# Tuning a minibinder against FAD synthase

The target, FAD synthase from Methanomicrobiales: MIRVVATGTFDILHPGHLWYLEESAKLGDELYVIVARDANIRHKPRPVIPEEQRLVMVAALKPVTHAVLGDLEDMFRPIREIKPDIITLGCNQHFDPETLQKALEKQNIRAQVVRISEHSSSPFTSSRDIVRKIAELTHQRSQTRETKEQRECGAV

The starting binder, a 66-residue minibinder: GPDYRAYFAGMSADQMVAAIFEAAIDDDDDYRAQTREFLRAALRDFGEKFDEETRRVFRRLIRRYQ

Predicted structure:
Amino acid sequence: MIRVVATGTFDILHPGHLWYLEESAKLGDELYVIVARDANIRHKPRPVIPEEQRLVMVAALKPVTHAVLGDLEDMFRPIREIKPDIITLGCNQHFDPETLQKALEKQNIRAQVVRISEHSSSPFTSSRDIVRKIAELTHQRSQTRETKEQRECGAV
Amino acid sequence: GPDYRAYFAGMSADQMVAAIFEAAIDDDDDYRAQTREFLRAALRDFGEKFDEETRRVFRRLIRRYQ
């Protein structure tokens, strides 16, 4: 039995997330996904979706066998408990595979690090692009409402 | 932005190492500059808590976010 671990924030799900998880699942028999904790995300903006909801959404994806929350103090703890054969990195994760391999060895984790190839094209594969579009639509909606309210008040 | 010094000040050296690796793995192309500053702050303000091999690894990680 080959066990694969994938990791990530998985905020607003998009096809890039699904590609990463589908390709990861093909490498083994079970795919565990470690979902980042809100408190551990200081290196980028806080997720839009809280961690318990992100966990539920990831767990429902077809390629995912199990989804778990990361550890608040030790990222390696859930990996040691899962005991994976393979840990996957996505194409946008710039972490050096050799550096990760050495860190895992120091933690007595015997897992192969594999980089998943980039998805060949999908125009909607970024949570940031989705958030930006929502913000644009919300601004346009507010401008339309404010203009309508001003016209109704100014009908004197 | 968040006060990175306050975030790290409550951590042991082992917790900082784990947090730095987790952040480097969970990076996002849209926020590379913020991730780089997170890593730099840890090394700048708390680097003395790490052994030389660990500091070398962190400097290598920071360069990958250039």

The binder's second helix lies against the target's M75, F76, F95 and L100, and its following loop runs past the polar N92, Q93 and H94. Its third helix meets the target's R42, H43 and K44, and its fourth sits beside H94 through T99. All structures and outcomes here are model predictions, not experimental results.

## Round 1: Position 25

Changing I to L at position 25 likely favors complex formation, by a large margin. In helix 2, the isoleucine packs against the target's M75, F95 and L100. Leucine keeps the F95 contact and a backbone hydrogen bond to target Q93, and adds another to target T7. Branching farther from the backbone may let it seat better. L25 is carried forward.

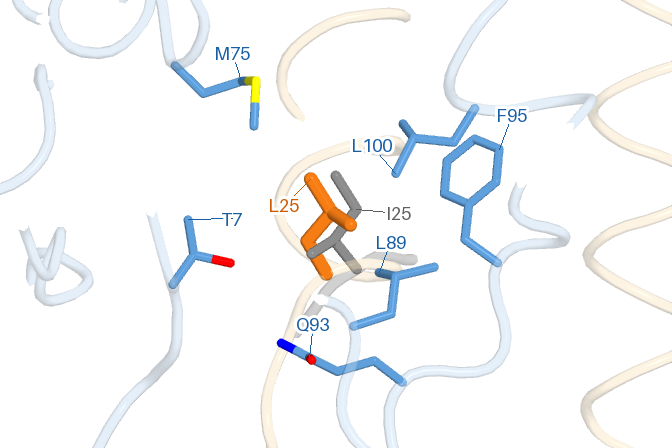
I to L at position 25 near target T7, Q93 and F95, with the old side chain gray, the new one orange and the target's residues blue. In every panel, a dashed line is a polar contact in that particular model; the text counts only contacts that most of the models share.

## Round 2: Positions 25, 27 and 29

Versus the best design so far, L to Y at position 25, D to L at position 27 and D to G at position 29 give much worse predicted binding. Tyrosine reaches the target's L89 and L100 but leaves F95. The binder's loop gives up hydrogen bonds from D27 to target T9 and H17, and from D29 to target H94. Any of these could contribute, and none of the mutations is kept.

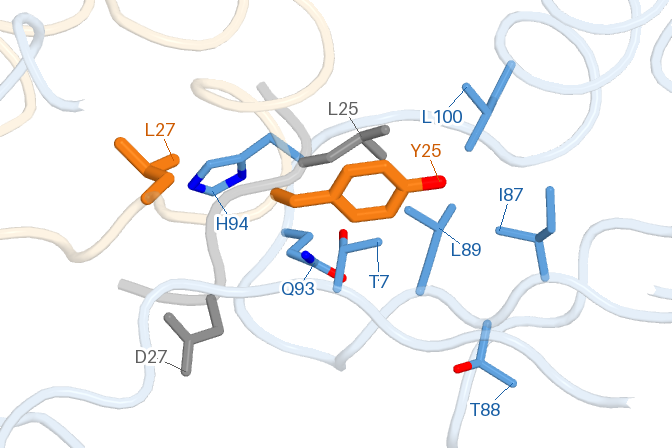
L to Y at position 25 and D to L at position 27, with target T7, L89, Q93 and H94.

## Round 3: Position 22

With E to Y at position 22, predicted binding deteriorates sharply. The helix 2 glutamate hydrogen-bonds to target N40 and rests against M75, whereas tyrosine retains only the M75 contact. A bulky ring may suit this partly polar spot poorly. E22 stays.

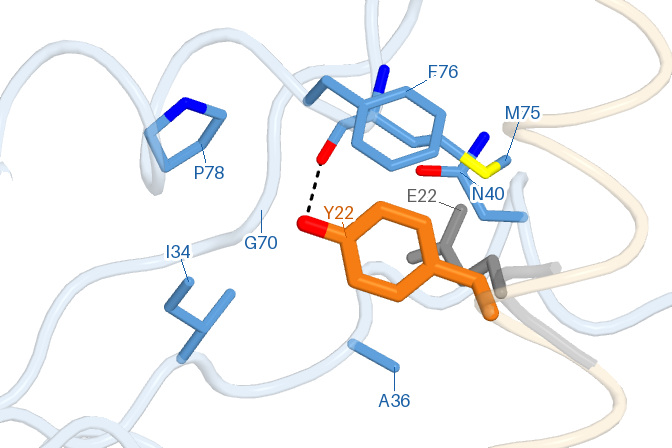
E to Y at position 22, with target N40 and M75.

## Round 4: Position 25

The binder bearing L to N at position 25 is predicted to engage the target far less tightly than the best design so far. Asparagine hydrogen-bonds to target T7 but no longer packs against F95. An amide is probably a poor exchange for leucine in such hydrophobic surroundings, and L25 remains.

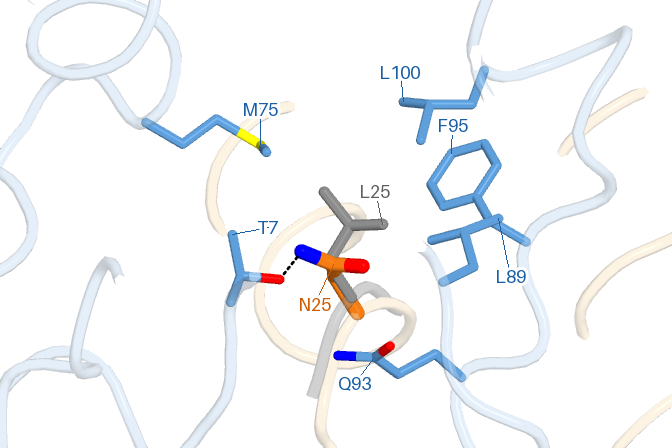
L to N at position 25, with target T7, Q93 and F95.

## Round 5: Position 35

Replacing T with S at position 35 weakens the modelled interaction. Both residues hydrogen-bond from helix 3 to the backbone of target H43, but only threonine also packs against it. The missing methyl group plausibly explains the difference, so T35 is retained.

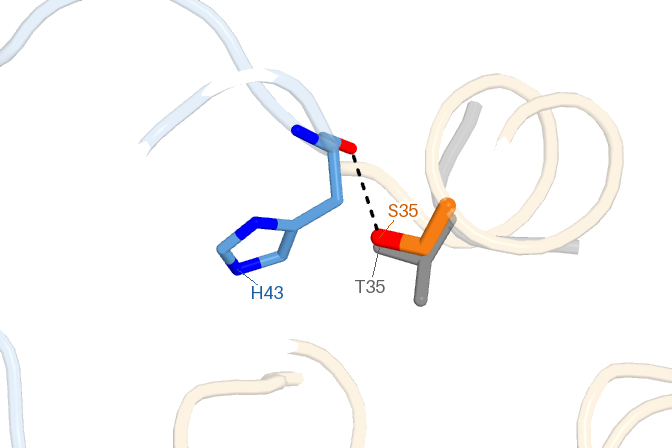
T to S at position 35, beside target H43.

## Round 6: Position 57

The predicted effect of V to Q at position 57 is strongly detrimental. From helix 4, valine touches the target's F95 and T99, while glutamine touches only T99. The binder's F21 also loses target F76 and L100, suggesting that a longer, polar side chain unsettles the hydrophobic cluster. V57 stays.

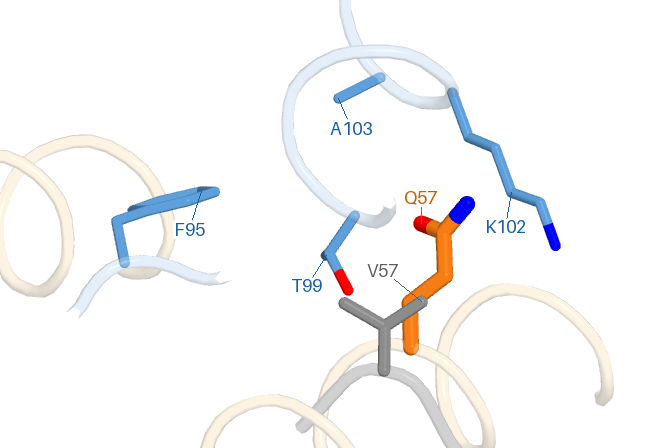
V to Q at position 57, with target F95 and T99.

## Round 7: Position 25

Changing L to F at position 25 likely disfavors complex formation, and heavily. Phenylalanine reaches the target's T7, M75, I87, L89 and L100, but loses leucine's F95 contact and backbone bond to T7. Touching more residues need not mean fitting better, and the ring may be too large. Leucine is kept.

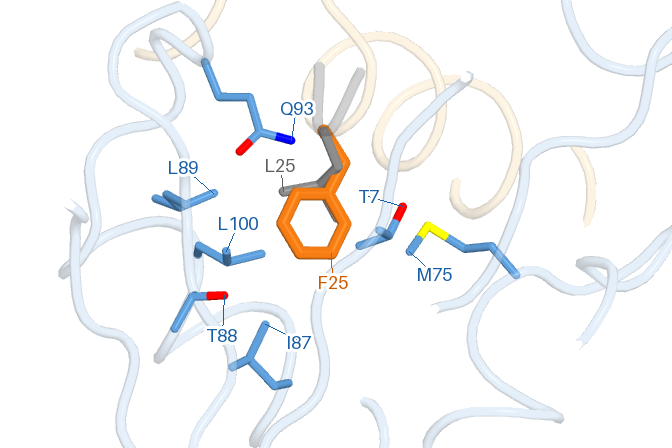
L to F at position 25, with target T7, M75, I87, L89 and L100.

## Round 8: Positions 18, 25 and 65

Together, A to R at position 18, L to F at position 25 and Y to H at position 65 are predicted to bind far worse than the best design so far. Arginine trades alanine's contact with target F76 for a salt bridge to D74, but approaches the like-charged R80. Histidine only grazes target H94, where tyrosine packs. F25 again reaches target L89, this time keeping F95. Since F25 alone is already costly, the other mutations cannot be judged, and all are dropped.

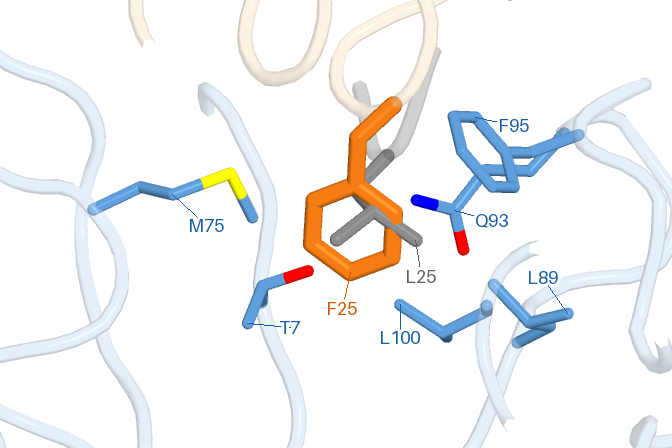
L to F at position 25, with target M75, L89, F95 and L100.

## Round 9: Position 28

For D to N at position 28, computed binding deteriorates. This loop aspartate forms a salt bridge with target K44, whereas the neutral asparagine merely brushes target H43 and N92. Losing the charge is the likely cause, and D28 remains.

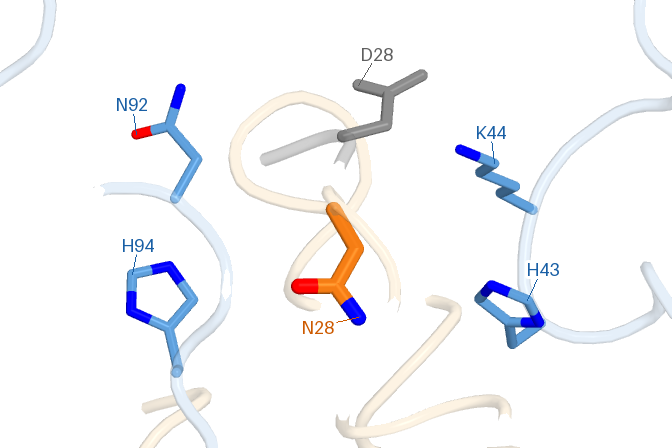
D to N at position 28, with target H43, K44 and N92.

## Round 10: Position 18

With A to S at position 18, the binder is expected to engage the target more tightly than the best design so far. Alanine rests on target F76, while serine hydrogen-bonds to the backbone of target E73 and M75. A small hydroxyl seems well suited to this exposed loop backbone, even though the binder's E22 loses its bond to target N40. S18 is carried forward.

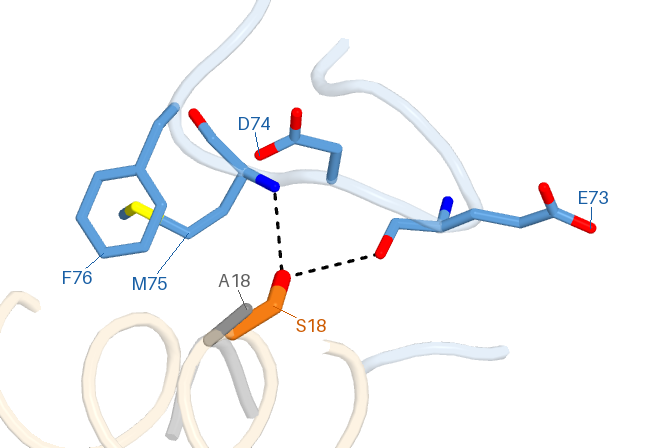
A to S at position 18, with target E73, M75 and F76.

## Round 11: Positions 22, 26 and 65

Combining E to D at position 22, D to N at position 26 and Y to L at position 65 strengthens the predicted interaction. Position 22 shifts from target N40 to M75, and L65 packs against target H94 as tyrosine does.

Position 26, at the end of helix 2, changes partners. Aspartate hydrogen-bonds to target T9 and H43 and pairs with K44; asparagine hydrogen-bonds to target T7 and the G8 backbone and tucks against A36. The binder's D27 meanwhile leaves target G8 through F10, where D28 now sits. No single mutation can take the credit, and all three are carried forward.

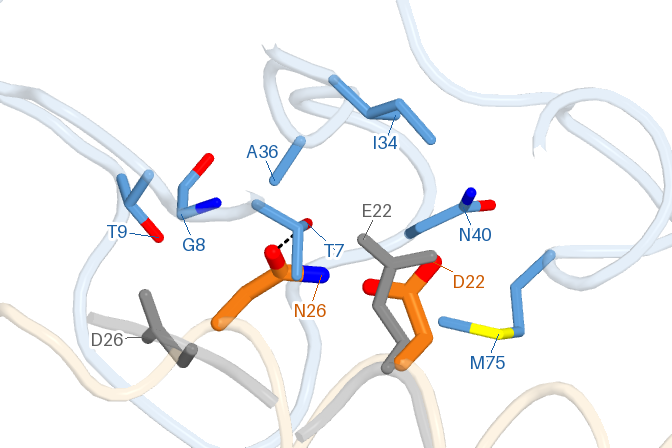
D to N at position 26 and E to D at position 22, with target T7, G8, A36, N40 and M75.

## Round 12: Position 7

The computed effect of Y to F at position 7 is strongly detrimental. Either ring packs from helix 1 against target R42, so the direct contacts do not explain why the hydroxyl matters. Nearby, the binder's Y4 loses its hold on target H43. Y7 stays.

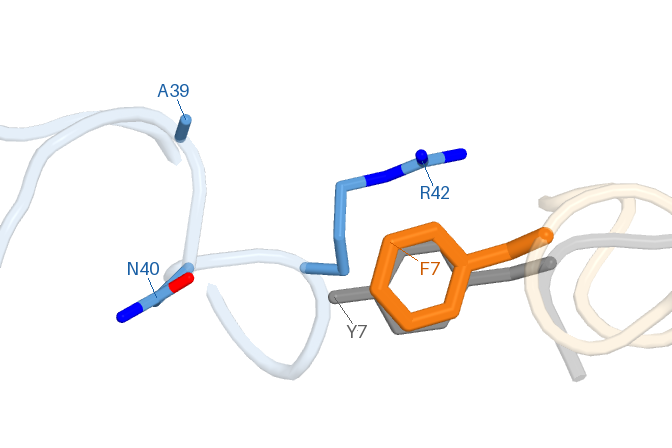
Y to F at position 7, with target N40 and R42.

## Round 13: Position 23

Changing A to L at position 23 likely disfavors complex formation to a large degree. Both side chains touch target H43, but with leucine the binder loses hydrogen bonds from Y4 to target H43 and from N26 to target T7. Extra bulk on helix 2 may displace these neighbors. Alanine is retained.

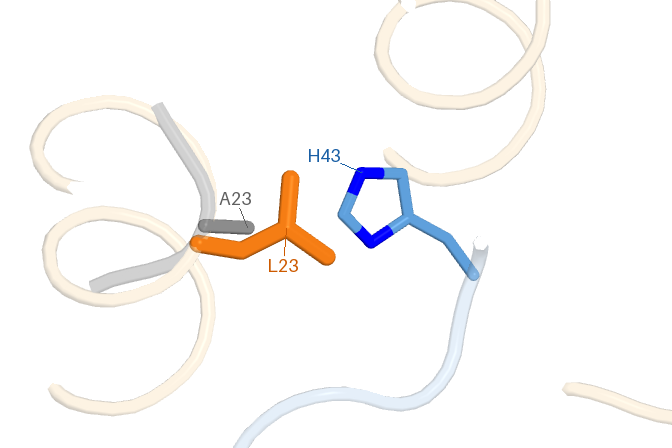
A to L at position 23, beside target H43.

## Round 14: Positions 4, 18 and 28

Versus the best design so far, Y to N at position 4, S to N at position 18 and D to N at position 28 give much worse modelled binding. N18 preserves serine's hydrogen bonds, but N4 lacks tyrosine's contacts with target H43. N28 abandons aspartate's hydrogen bonds to target T9, F10 and H17. That loss echoes round 9, though its share here is uncertain. The set is discarded.

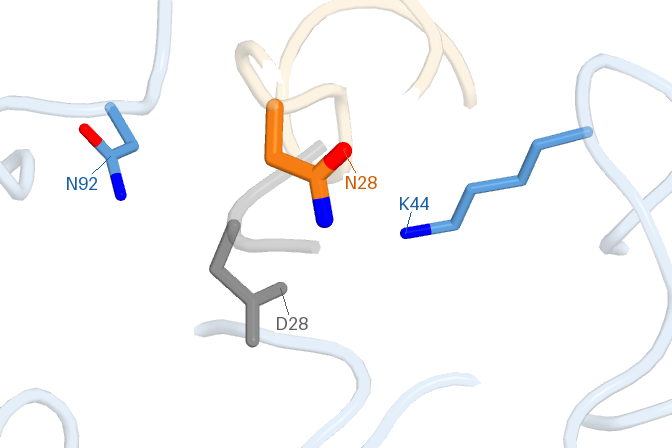
D to N at position 28, with target K44 and N92 and the old binder laid onto the new pose.

## Round 15: Position 61

With L to F at position 61, predicted binding deteriorates. Both residues pack from helix 4 against target F95, so the ring finds no new partner. Farther away, the binder's Y4 shifts from target H43 to R42, and its V17 leaves target F76. The added bulk may nudge the pose, and L61 stays.

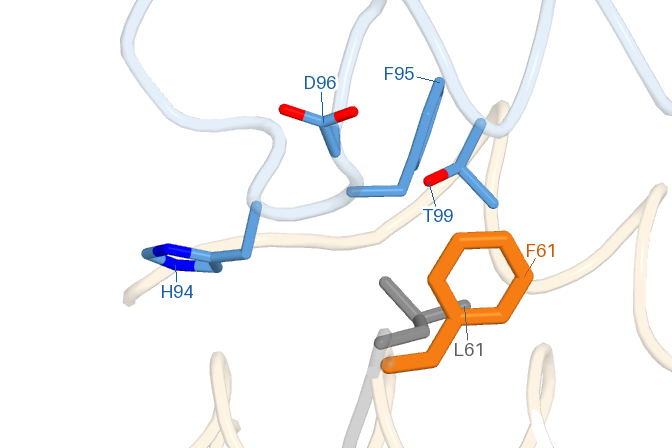
L to F at position 61, with target H94, F95 and T99.

## Round 16: Position 26

The binder bearing N to A at position 26 is predicted to engage the target far less tightly than the best design so far. Its backbone still bonds to target T9 and K44, but the side-chain contacts with T7, G8 and A36 vanish. This supports a real role for the amide in the model, although it does not compare asparagine with aspartate. N26 is kept.

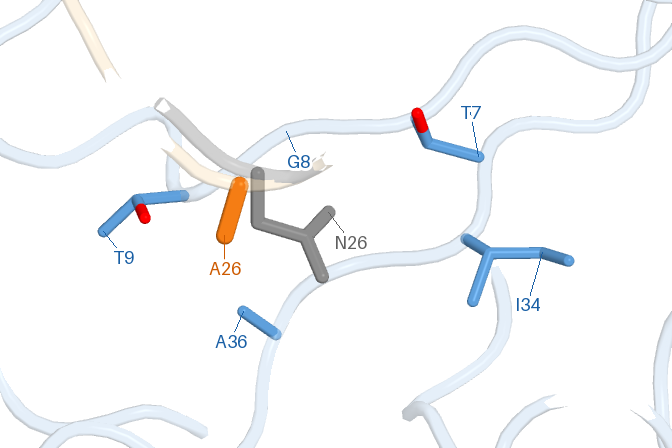
N to A at position 26, with target T7, G8, T9 and A36.

## Round 17: Positions 21, 25 and 61

Making F to Y at position 21, L to I at position 25 and L to Y at position 61 weakens the computed interaction. Y21 loses phenylalanine's contacts with target F76 and L100, and I25 leaves target F95 while gaining T7. Y61 adds target H94 to its F95 contact. Rounds 1 and 15 cast suspicion on isoleucine and on a ring at position 61, but the effects cannot be separated. None is kept.

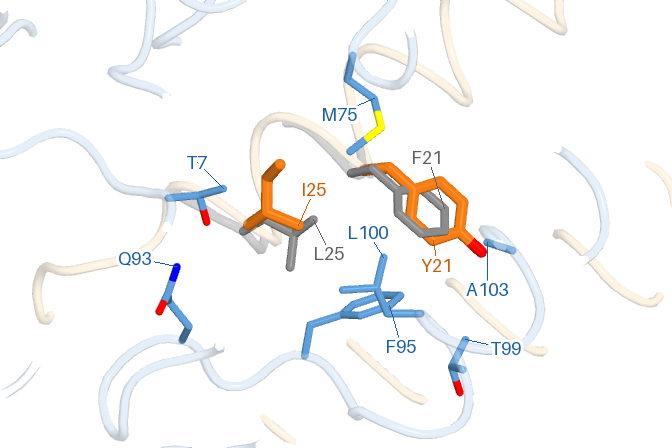
L to I at position 25 and F to Y at position 21, with target T7, M75, F95 and L100.

## Round 18: Position 65

The predicted effect of L to S at position 65 is strongly detrimental. Leucine, on helix 4, packs against target H94, which serine scarcely reaches. Covering that ring seems to take a sizable, largely nonpolar side chain such as leucine or tyrosine. L65 remains.

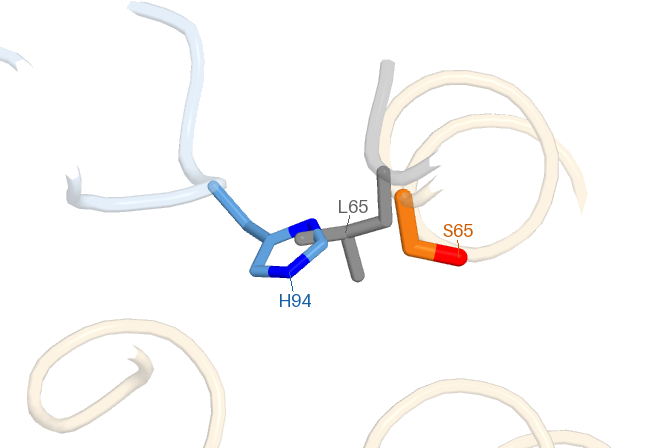
L to S at position 65, beside target H94.

## Round 19: Positions 22, 35 and 60

Together, D to W at position 22, T to L at position 35 and R to S at position 60 likely disfavor complex formation by a wide margin. Tryptophan adds target N40 to the M75 contact, and leucine packs against target H43, which threonine now only skims. Serine, however, loses arginine's hydrogen bond and packing with target T99. That loss or the bulky ring could be responsible, and the set is dropped.

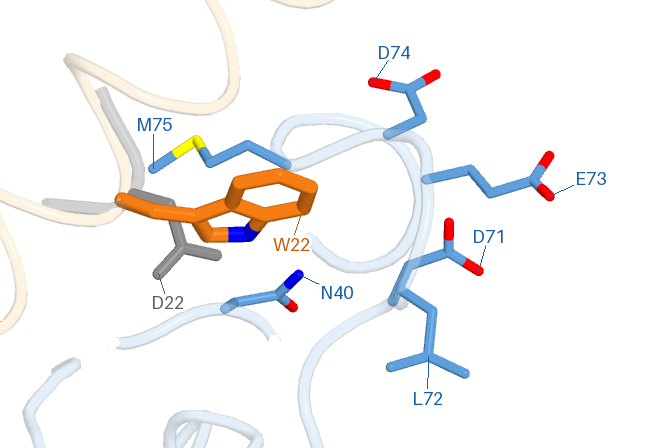
D to W at position 22, with target N40, D74 and M75.

## The final design

The best design overall comes from round 11 and carries S18, D22, L25, N26 and L65. It is predicted to bind far better than the starting design, with a confidently modelled interface.

Its sequence: GPDYRAYFAGMSADQMVSAIFDAALNDDDDYRAQTREFLRAALRDFGEKFDEETRRVFRRLIRRLQ

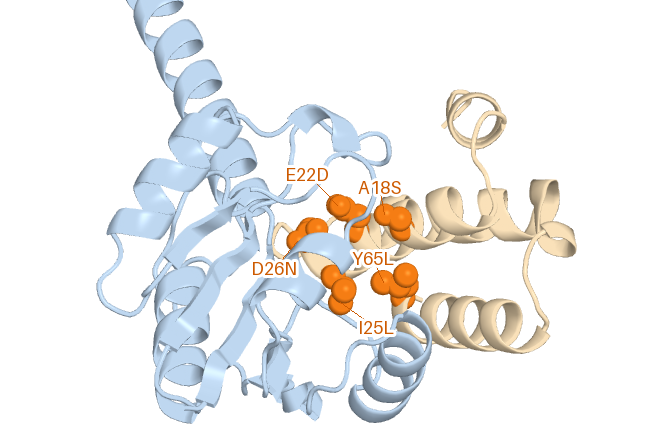
The final complex, with the target pale blue, the binder pale orange and the side chains that differ from the start as orange spheres.

## What this target wants

The predictions favor a closely fitted hydrophobic center, with the binder's F21, L25, V57 and L61 gathered around target F95. At position 25, leucine is preferred to isoleucine, asparagine and phenylalanine. Position 57 favors valine over polar glutamine, and position 61 favors leucine over a ring.

Around that center, the models favor compact polar side chains that reach the target's backbone: binder S18 at target E73 and M75, N26 at G8, and a negatively charged D28 at T9 and F10. At the edges, they favor binder Y7 against target R42, a small A23 and the methyl-bearing T35 near target H43, and a substantial side chain at position 65 over target H94.

The predictions argue against rings at binder positions 22, 25 and 61, extra bulk at 23, neutralizing 28, and trimming 7, 26, 35 or 65. Additional contacts alone are a poor guide, because the preferred side chain is often the one that fits without disturbing its neighbors.